The target was an HPt domain-containing protein from Pirellulales.

Target sequence: MTTTQFDALAKVINVDDLMSRCMGNLDFVERILTIFQSRCEADVVELEEAIQCADLPRVQRIAHRLKGACANAGATNLSQRANELWSAANKEFTDLLAARFVQFRQEWNDCTAILTNDASQSSLPAMAATP

Starting nanobody (VHH) sequence: QVQLQESGGGLVQAGGSLRLSCAASGRTSGIIQMAWFRQTPGKEREFVAAIDLSEGETLYADSVKGRLTISRGNAKNTVSLQMNVLKPDDTAVYYCAAGSGSRYSFEWYWGQGTQVTVSS

This is the structural model for those sequences.
Amino acid sequence: MTTTQFDALAKVINVDDLMSRCMGNLDFVERILTIFQSRCEADVVELEEAIQCADLPRVQRIAHRLKGACANAGATNLSQRANELWSAANKEFTDLLAARFVQFRQEWNDCTAILTNDASQSSLPAMAATP
Amino acid sequence: QVQLQESGGGLVQAGGSLRLSCAASGRTSGIIQMAWFRQTPGKEREFVAAIDLSEGETLYADSVKGRLTISRGNAKNTVSLQMNVLKPDDTAVYYCAAGSGSRYSFEWYWGQGTQVTVSS
Repeated sequence: MTTTQFDALAKVINVDDLMSRCMGNLDFVERILTIFQSRCEADVVELEEAIQCADLPRVQRIAHRLKGACANAGATNLSQRANELWSAANKEFTDLLAARFVQFRQEWNDCTAILTNDASQSSLPAMAATP
Repeated sequence: QVQLQESGGGLVQAGGSLRLSCAASGRTSGIIQMAWFRQTPGKEREFVAAIDLSEGETLYADSVKGRLTISRGNAKNTVSLQMNVLKPDDTAVYYCAAGSGSRYSFEWYWGQGTQVTVSS
């Protein structure tokens, strides 16, 4: 991990906390972030599908899982967005659930671009890109 | 099925204001929320603001909080975006979107977009 990548990562991950928990072992940090990215990518795909199907219980379960995974990786802003999704899924779609997912997806894509050092972004918001 | 018509875009100096409007027509009975997105060339379409049509709850992107205000219009299934203290970074094509949902599915419908250009 380069100094430039580390500085960019600090904008979306609490890197100091993660390094402290890994006792300064950068290899462990990189493994945690790799697992975090891989696990959460699958959950984001499933979450999009659940939104399209209006499957509120499924949205709730996935959002709760994402909240925990993001918190453990130090992705504090993403964890907060997942918590907002989780809370909204306890209600009807009139609580802006779909809009909150679009916001989470956008921030997730920004995070993964930094993690992969790849300028590629996910497609347009799910409605613009998917239907 | 659902058609969206944006209006109010144009050229404005930095620090100025614009008001965008959007009206949905066609099969509008399932529309539960409306939103604004924006897109600059070479970038993904960015969420700006959303409002639910029943209780008026709003959600804003962090980049626009305090400057842009989404509200329901006087006519059914209309929304507006009041844009204040505009910056060159706000230059984009602004898209209106309508979220139509049932207990089994949810879809976004999109307008054609209206250009907003903010000059220095």

All structures and binding outcomes below were predicted by a computer model, not measured.

The first trial, Glu57Ser in CDR2 (numbering is sequential along each chain), was predicted to be strongly deleterious. The binder's Glu57 had rested against the target's Leu96 and formed a salt bridge with its Arg100, despite lying near the like charge of its Asp95. With serine, the nanobody could not be placed reliably on the target. The salt bridge and packing were probably worth more than any relief from repulsion, and the starting design remained the incumbent.

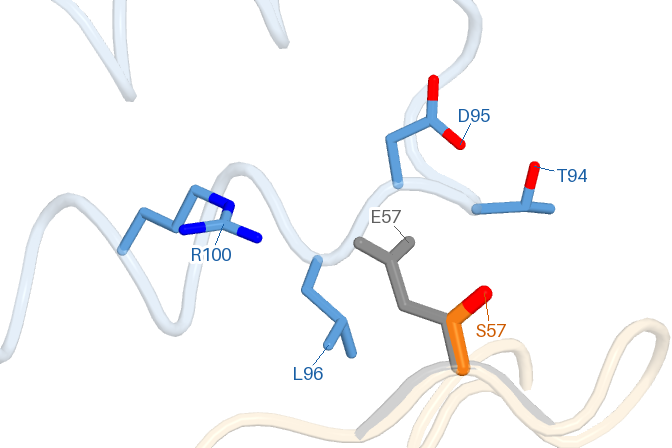
Glu57Ser overlaid on the earlier pose, with the old side chain gray, the new one orange, and target residues Asp95, Leu96 and Arg100 blue. The close-ups each come from a single predicted structure, whose polar contacts are dashed; the text counts only contacts that most of the models share.

Tyr104Trp, in CDR3, underperformed badly in silico. The tyrosine had only grazed the target's Gln52, Cys53 and Ala54, and the tryptophan variant had no well-defined binding mode. The larger ring may have disturbed the loop, but such light contacts did not explain so large a loss.

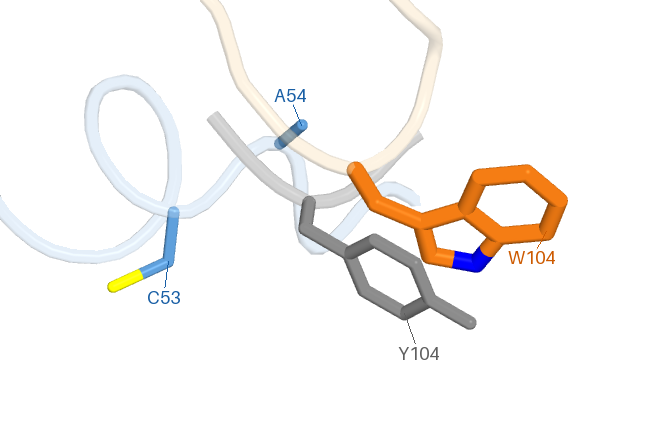
Tyr104Trp overlaid on the earlier pose, beside target residues Cys53 and Ala54.

With Leu59Ile in CDR2, the modelled interaction became much weaker. Leucine had packed against the target's helical residues Ala99 and Arg100, whereas its isomer left the docking uncertain. Isoleucine is similarly hydrophobic but branches closer to the backbone, which suggested that shape mattered on this surface.

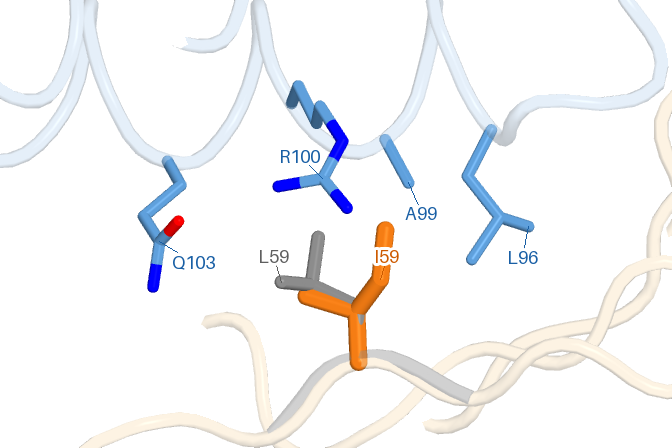
Leu59Ile overlaid on the earlier pose, with target residues Ala99, Arg100 and Gln103.

The Ile32Leu variant, altered in CDR1, was expected to be a far weaker binder. Ile32 had made no persistent contact with the target, yet the model found no convincing complex once it was replaced. No lost contact accounted for this, although an effect on the conformation of CDR1 was possible.

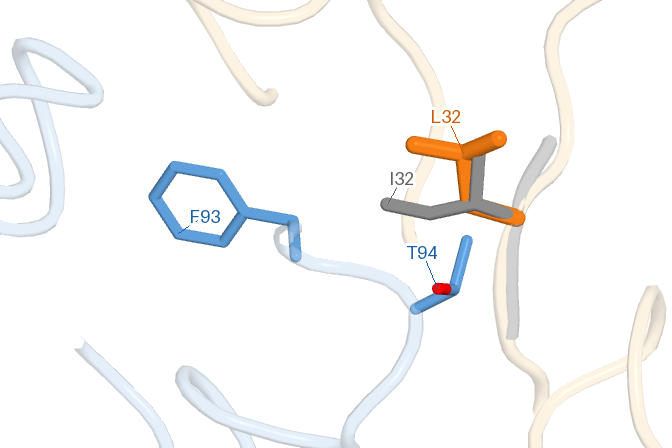
Ile32Leu overlaid on the earlier pose, near target residues Phe93 and Thr94.

The predicted effect of Ser54Tyr, in CDR2, was strongly negative. This serine also lacked a steady partner on the target, and with tyrosine the nanobody's position became uncertain. A bulky aromatic ring may have been hard to accommodate in this part of the loop.

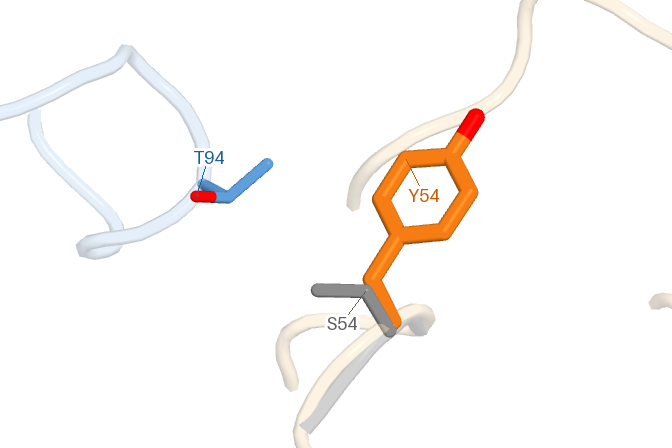
Ser54Tyr overlaid on the earlier pose, near target residue Thr94.

In CDR3, Phe106Leu was predicted to be highly deleterious. The binder's Phe106 had formed a backbone-to-backbone hydrogen bond with the target's Gln52 and leaned on its Ala98. Leucine retained hydrophobic character but gave no dependable pose, suggesting that the broad, flat ring helped seat the loop.

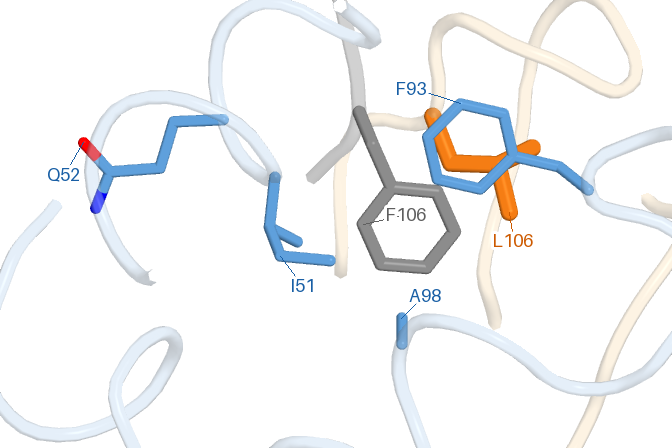
Phe106Leu overlaid on the earlier pose, with target residues Ile51, Gln52, Phe93 and Ala98.

Phe106Val underperformed the incumbent by a wide margin in silico. Valine could in principle have offered the same backbone hydrogen bond to the target's Gln52, but no reliable complex emerged. Like leucine, it probably could not replace the ring's packing against the target's Ala98.

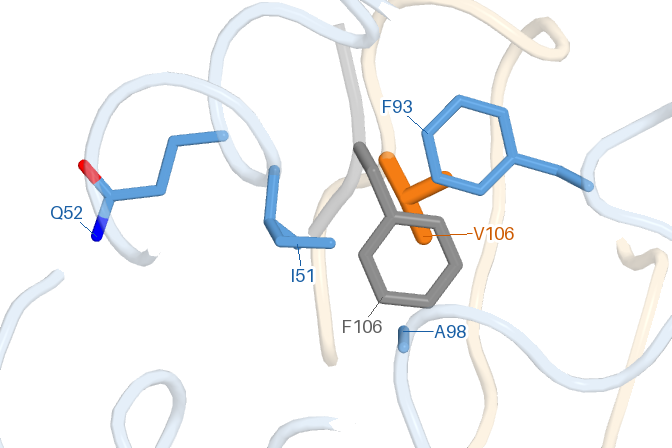
Phe106Val overlaid on the earlier pose, with target residues Gln52, Phe93 and Ala98.

Glu57Trp, in CDR2, made the modelled interaction far weaker. Tryptophan offered ample surface for the target's Leu96 but no charge to pair with its Arg100, and the binding mode was left unresolved. With both a small and a large neutral replacement disfavored, the glutamate's salt bridge appeared important.

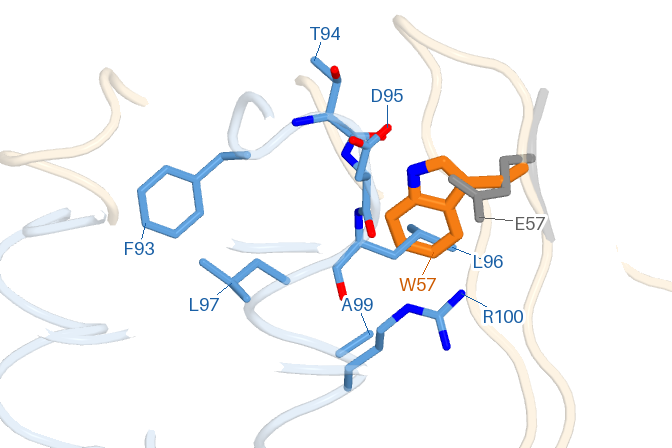
Glu57Trp overlaid on the earlier pose, with target residues Asp95, Leu96 and Arg100.

Asp52Ser, also in CDR2, was predicted to be beneficial. The binder's Asp52 had touched the target's Leu96 while holding a negative charge close to its Asp95. Serine kept the Leu96 contact and both packed against and hydrogen-bonded to Asp95. Elsewhere, the binder's Ser54 gained a hydrogen bond to that same aspartate, its Ile32 came to rest against it, and its Glu57 added a salt bridge to the target's Lys91. Exchanging a repelling carboxylate for a small hydrogen-bond donor probably let the loops settle together. This variant became the incumbent.

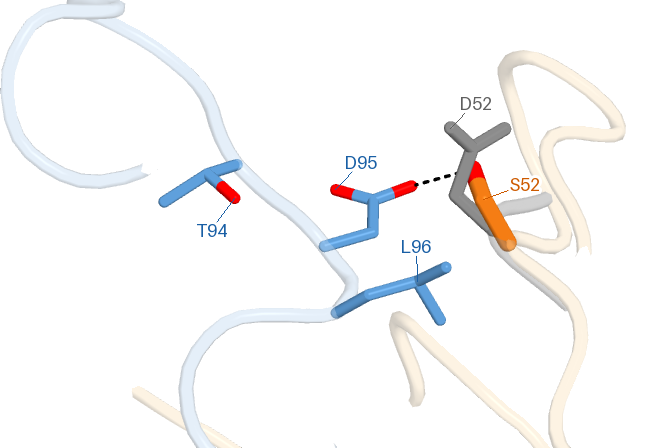
Asp52Ser with target residues Thr94, Asp95 and Leu96.

On that background, Ser52Glu had a strongly negative predicted effect. Glutamate still touched the target's Leu96 but gave up the hydrogen bond and packing with its Asp95, and the pose shifted. The contacts just gained by the binder's Ile32, Ser54 and Glu57 disappeared. New packing of its Leu59 and Phe106 against the target's Gln103 and Phe93, respectively, evidently did not compensate. A longer, acidic side chain seemed ill suited to this site, so serine stayed.

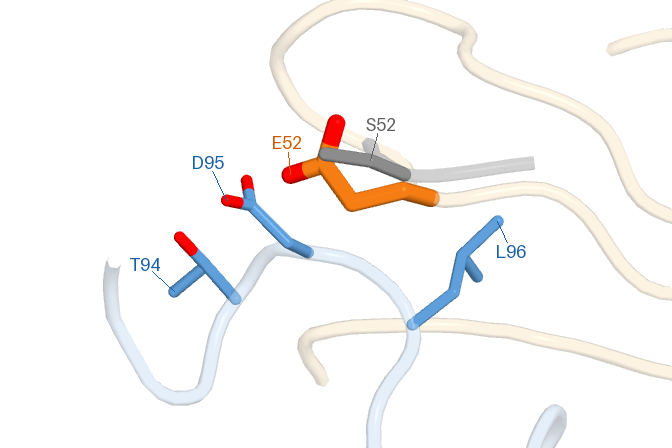
Ser52Glu with target residues Thr94, Asp95 and Leu96.

Gln33Asp, in CDR1, outperformed the incumbent in silico. Glutamine had hydrogen-bonded to the backbone of the target's Asp95 and packed against its Leu96. Aspartate bonded to the backbone of Leu96 instead and packed against both residues. The binder's Ile32 moved from the target's Asp95 to its Thr94, while the binder's Phe47 and Leu59 gained contacts with the target's Val102 and Gln103, respectively.

There were apparent costs: the new aspartate lay near the like charge of Asp95, the binder's Ser52 lost touch with the target's Leu96, and its Glu57 lost the bridge to the target's Lys91. The shorter side chain may have allowed a snugger fit that outweighed them. Gln33Asp+Asp52Ser was carried forward as the incumbent.

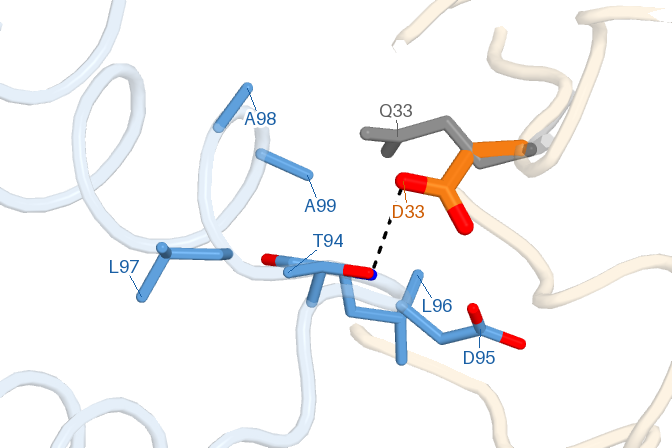
Gln33Asp with target residues Thr94, Asp95, Leu96 and Ala99.

The CDR2 mutation Ser52Asn was expected to give a much weaker binder. Asparagine preserved the hydrogen bond and packing with the target's Asp95 and even reached its Leu96. However, the binder's Asp33 no longer packed against Asp95, and its Ser54 lost its hydrogen bond to that residue. The larger side chain seemed to keep its own contacts at its neighbors' expense.

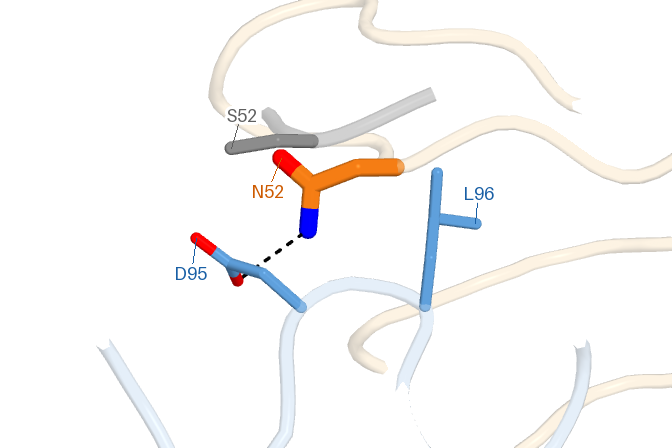
Ser52Asn with target residues Asp95 and Leu96.

Ile32Gln, in CDR1, was predicted to be roughly neutral. Isoleucine's packing against the target's Thr94 gave way to a hydrogen bond with that residue's backbone, apparently an even trade, and the incumbent kept Ile32. The contacts did not reveal why glutamine was tolerated here when leucine had not been in the starting design.

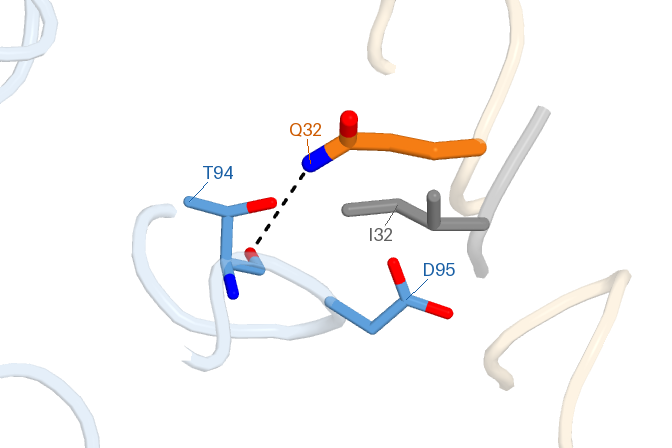
Ile32Gln with target residues Thr94 and Asp95.

The modelled interaction weakened sharply with Ala50Trp in CDR2. Alanine had only brushed the target's Leu96 and Ala99, and the tryptophan variant could not be docked with confidence. Light contact need not mean spare room, and the space was probably too small for an indole ring.

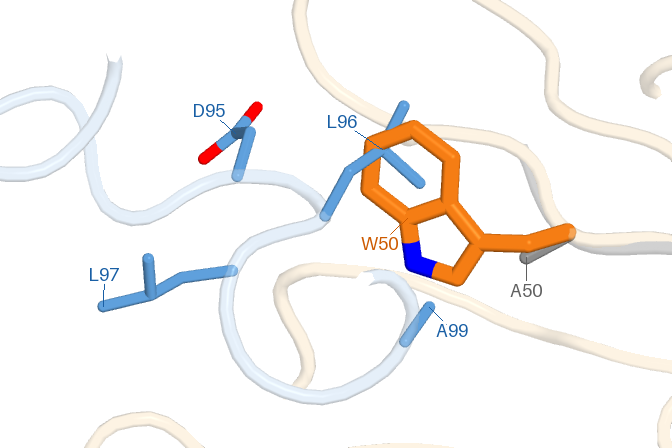
Ala50Trp overlaid on the earlier pose, with target residues Leu96 and Ala99.

Ser52Tyr underperformed severely in silico. Serine had sat against the target's Asp95 and hydrogen-bonded to it, whereas tyrosine yielded no trustworthy arrangement. Tyrosine also carries a hydroxyl, but at the far end of a large ring. Taken with aspartate, glutamate and asparagine, it suggested that this position needed a donor on a very short side chain.

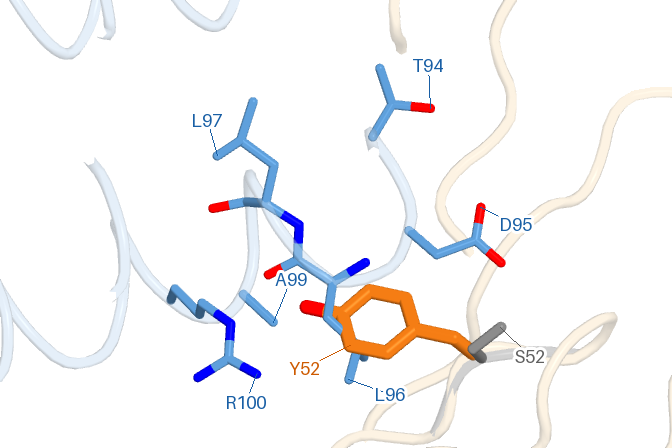
Ser52Tyr overlaid on the earlier pose, with target residues Asp95, Leu96 and Arg100.

Ser102Arg, in CDR3, left the modelled interaction essentially unchanged. Serine and arginine alike made only glancing contact with the target's Ala54, so the added length and charge apparently found no partner. The mutation was not retained.

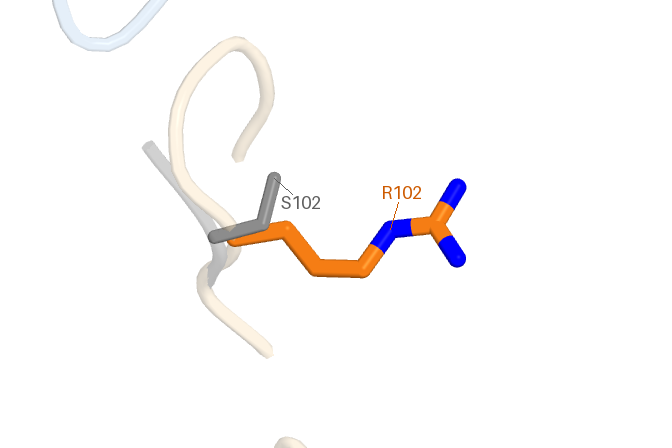
Ser102Arg, with no target residue near enough to be drawn.

Phe106Gln, in CDR3, was predicted to be strongly deleterious. Phenylalanine had maintained its backbone hydrogen bond to the target's Gln52 and its packing on the target's Ala98, but with glutamine the complex was poorly defined. This polar side chain, like the aliphatic ones, probably lacked the shape and surface supplied by the ring.

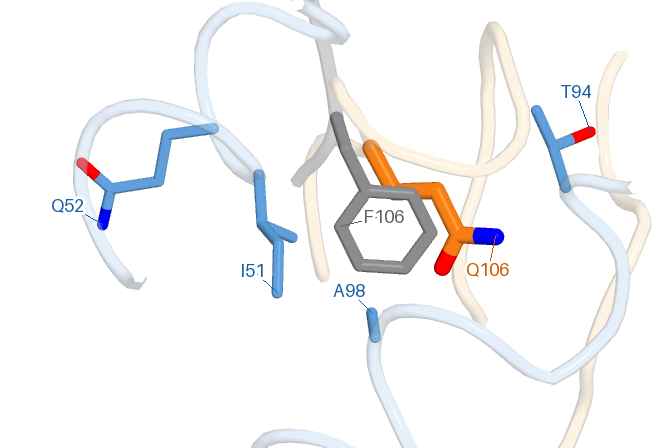
Phe106Gln overlaid on the earlier pose, with target residues Ile51, Gln52 and Ala98.

The best design overall was Gln33Asp+Asp52Ser, which had a confidently modelled interface and was expected to be a far stronger binder than the starting nanobody.

Final sequence: QVQLQESGGGLVQAGGSLRLSCAASGRTSGIIDMAWFRQTPGKEREFVAAISLSEGETLYADSVKGRLTISRGNAKNTVSLQMNVLKPDDTAVYYCAAGSGSRYSFEWYWGQGTQVTVSS

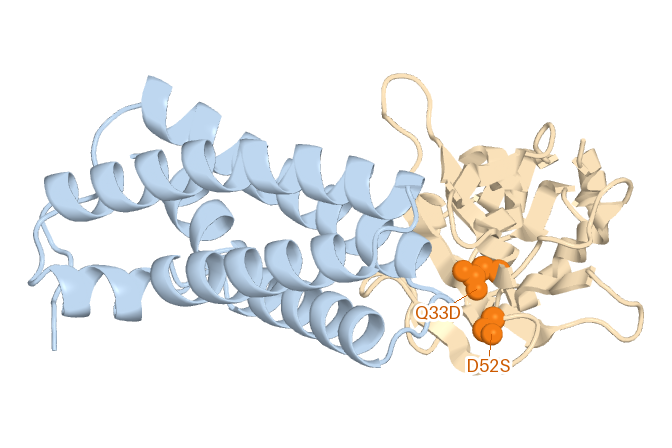
The whole final complex, with the target pale blue, the binder pale orange, and the side chains changed by Gln33Asp+Asp52Ser as orange spheres.

The predictions favored a binder that met the target's Thr94, Asp95 and Leu96 loop with short polar side chains. Serines at binder positions 52 and 54 hydrogen-bonded to Asp95, and aspartate at position 33 engaged the backbone of Leu96. Around them, the preferred binder residues were glutamate at 57 for the salt bridge to the target's Arg100, leucine at 59 against the target's Ala99, Arg100 and Gln103, and phenylalanine at 106 against its Gln52 and Ala98. The binder's Phe37, Phe47 and Trp108 also packed around the target's Val102, and its Asp62 paired with the target's Arg81, though these positions were never varied.

The predictions disfavored bulky rings at binder positions 50, 52 and 54, tryptophan at 104, leucine at 32, and every replacement tried at 57, 59 and 106, even conservative ones. Glutamine at 32 and arginine at 102 were tolerated without gain. Negative charge near the target's Asp95 had to be judged site by site: it was favored at binder positions 33 and 57, where the residue had a polar partner of its own, but best avoided at 52, where even neutral asparagine appeared too large.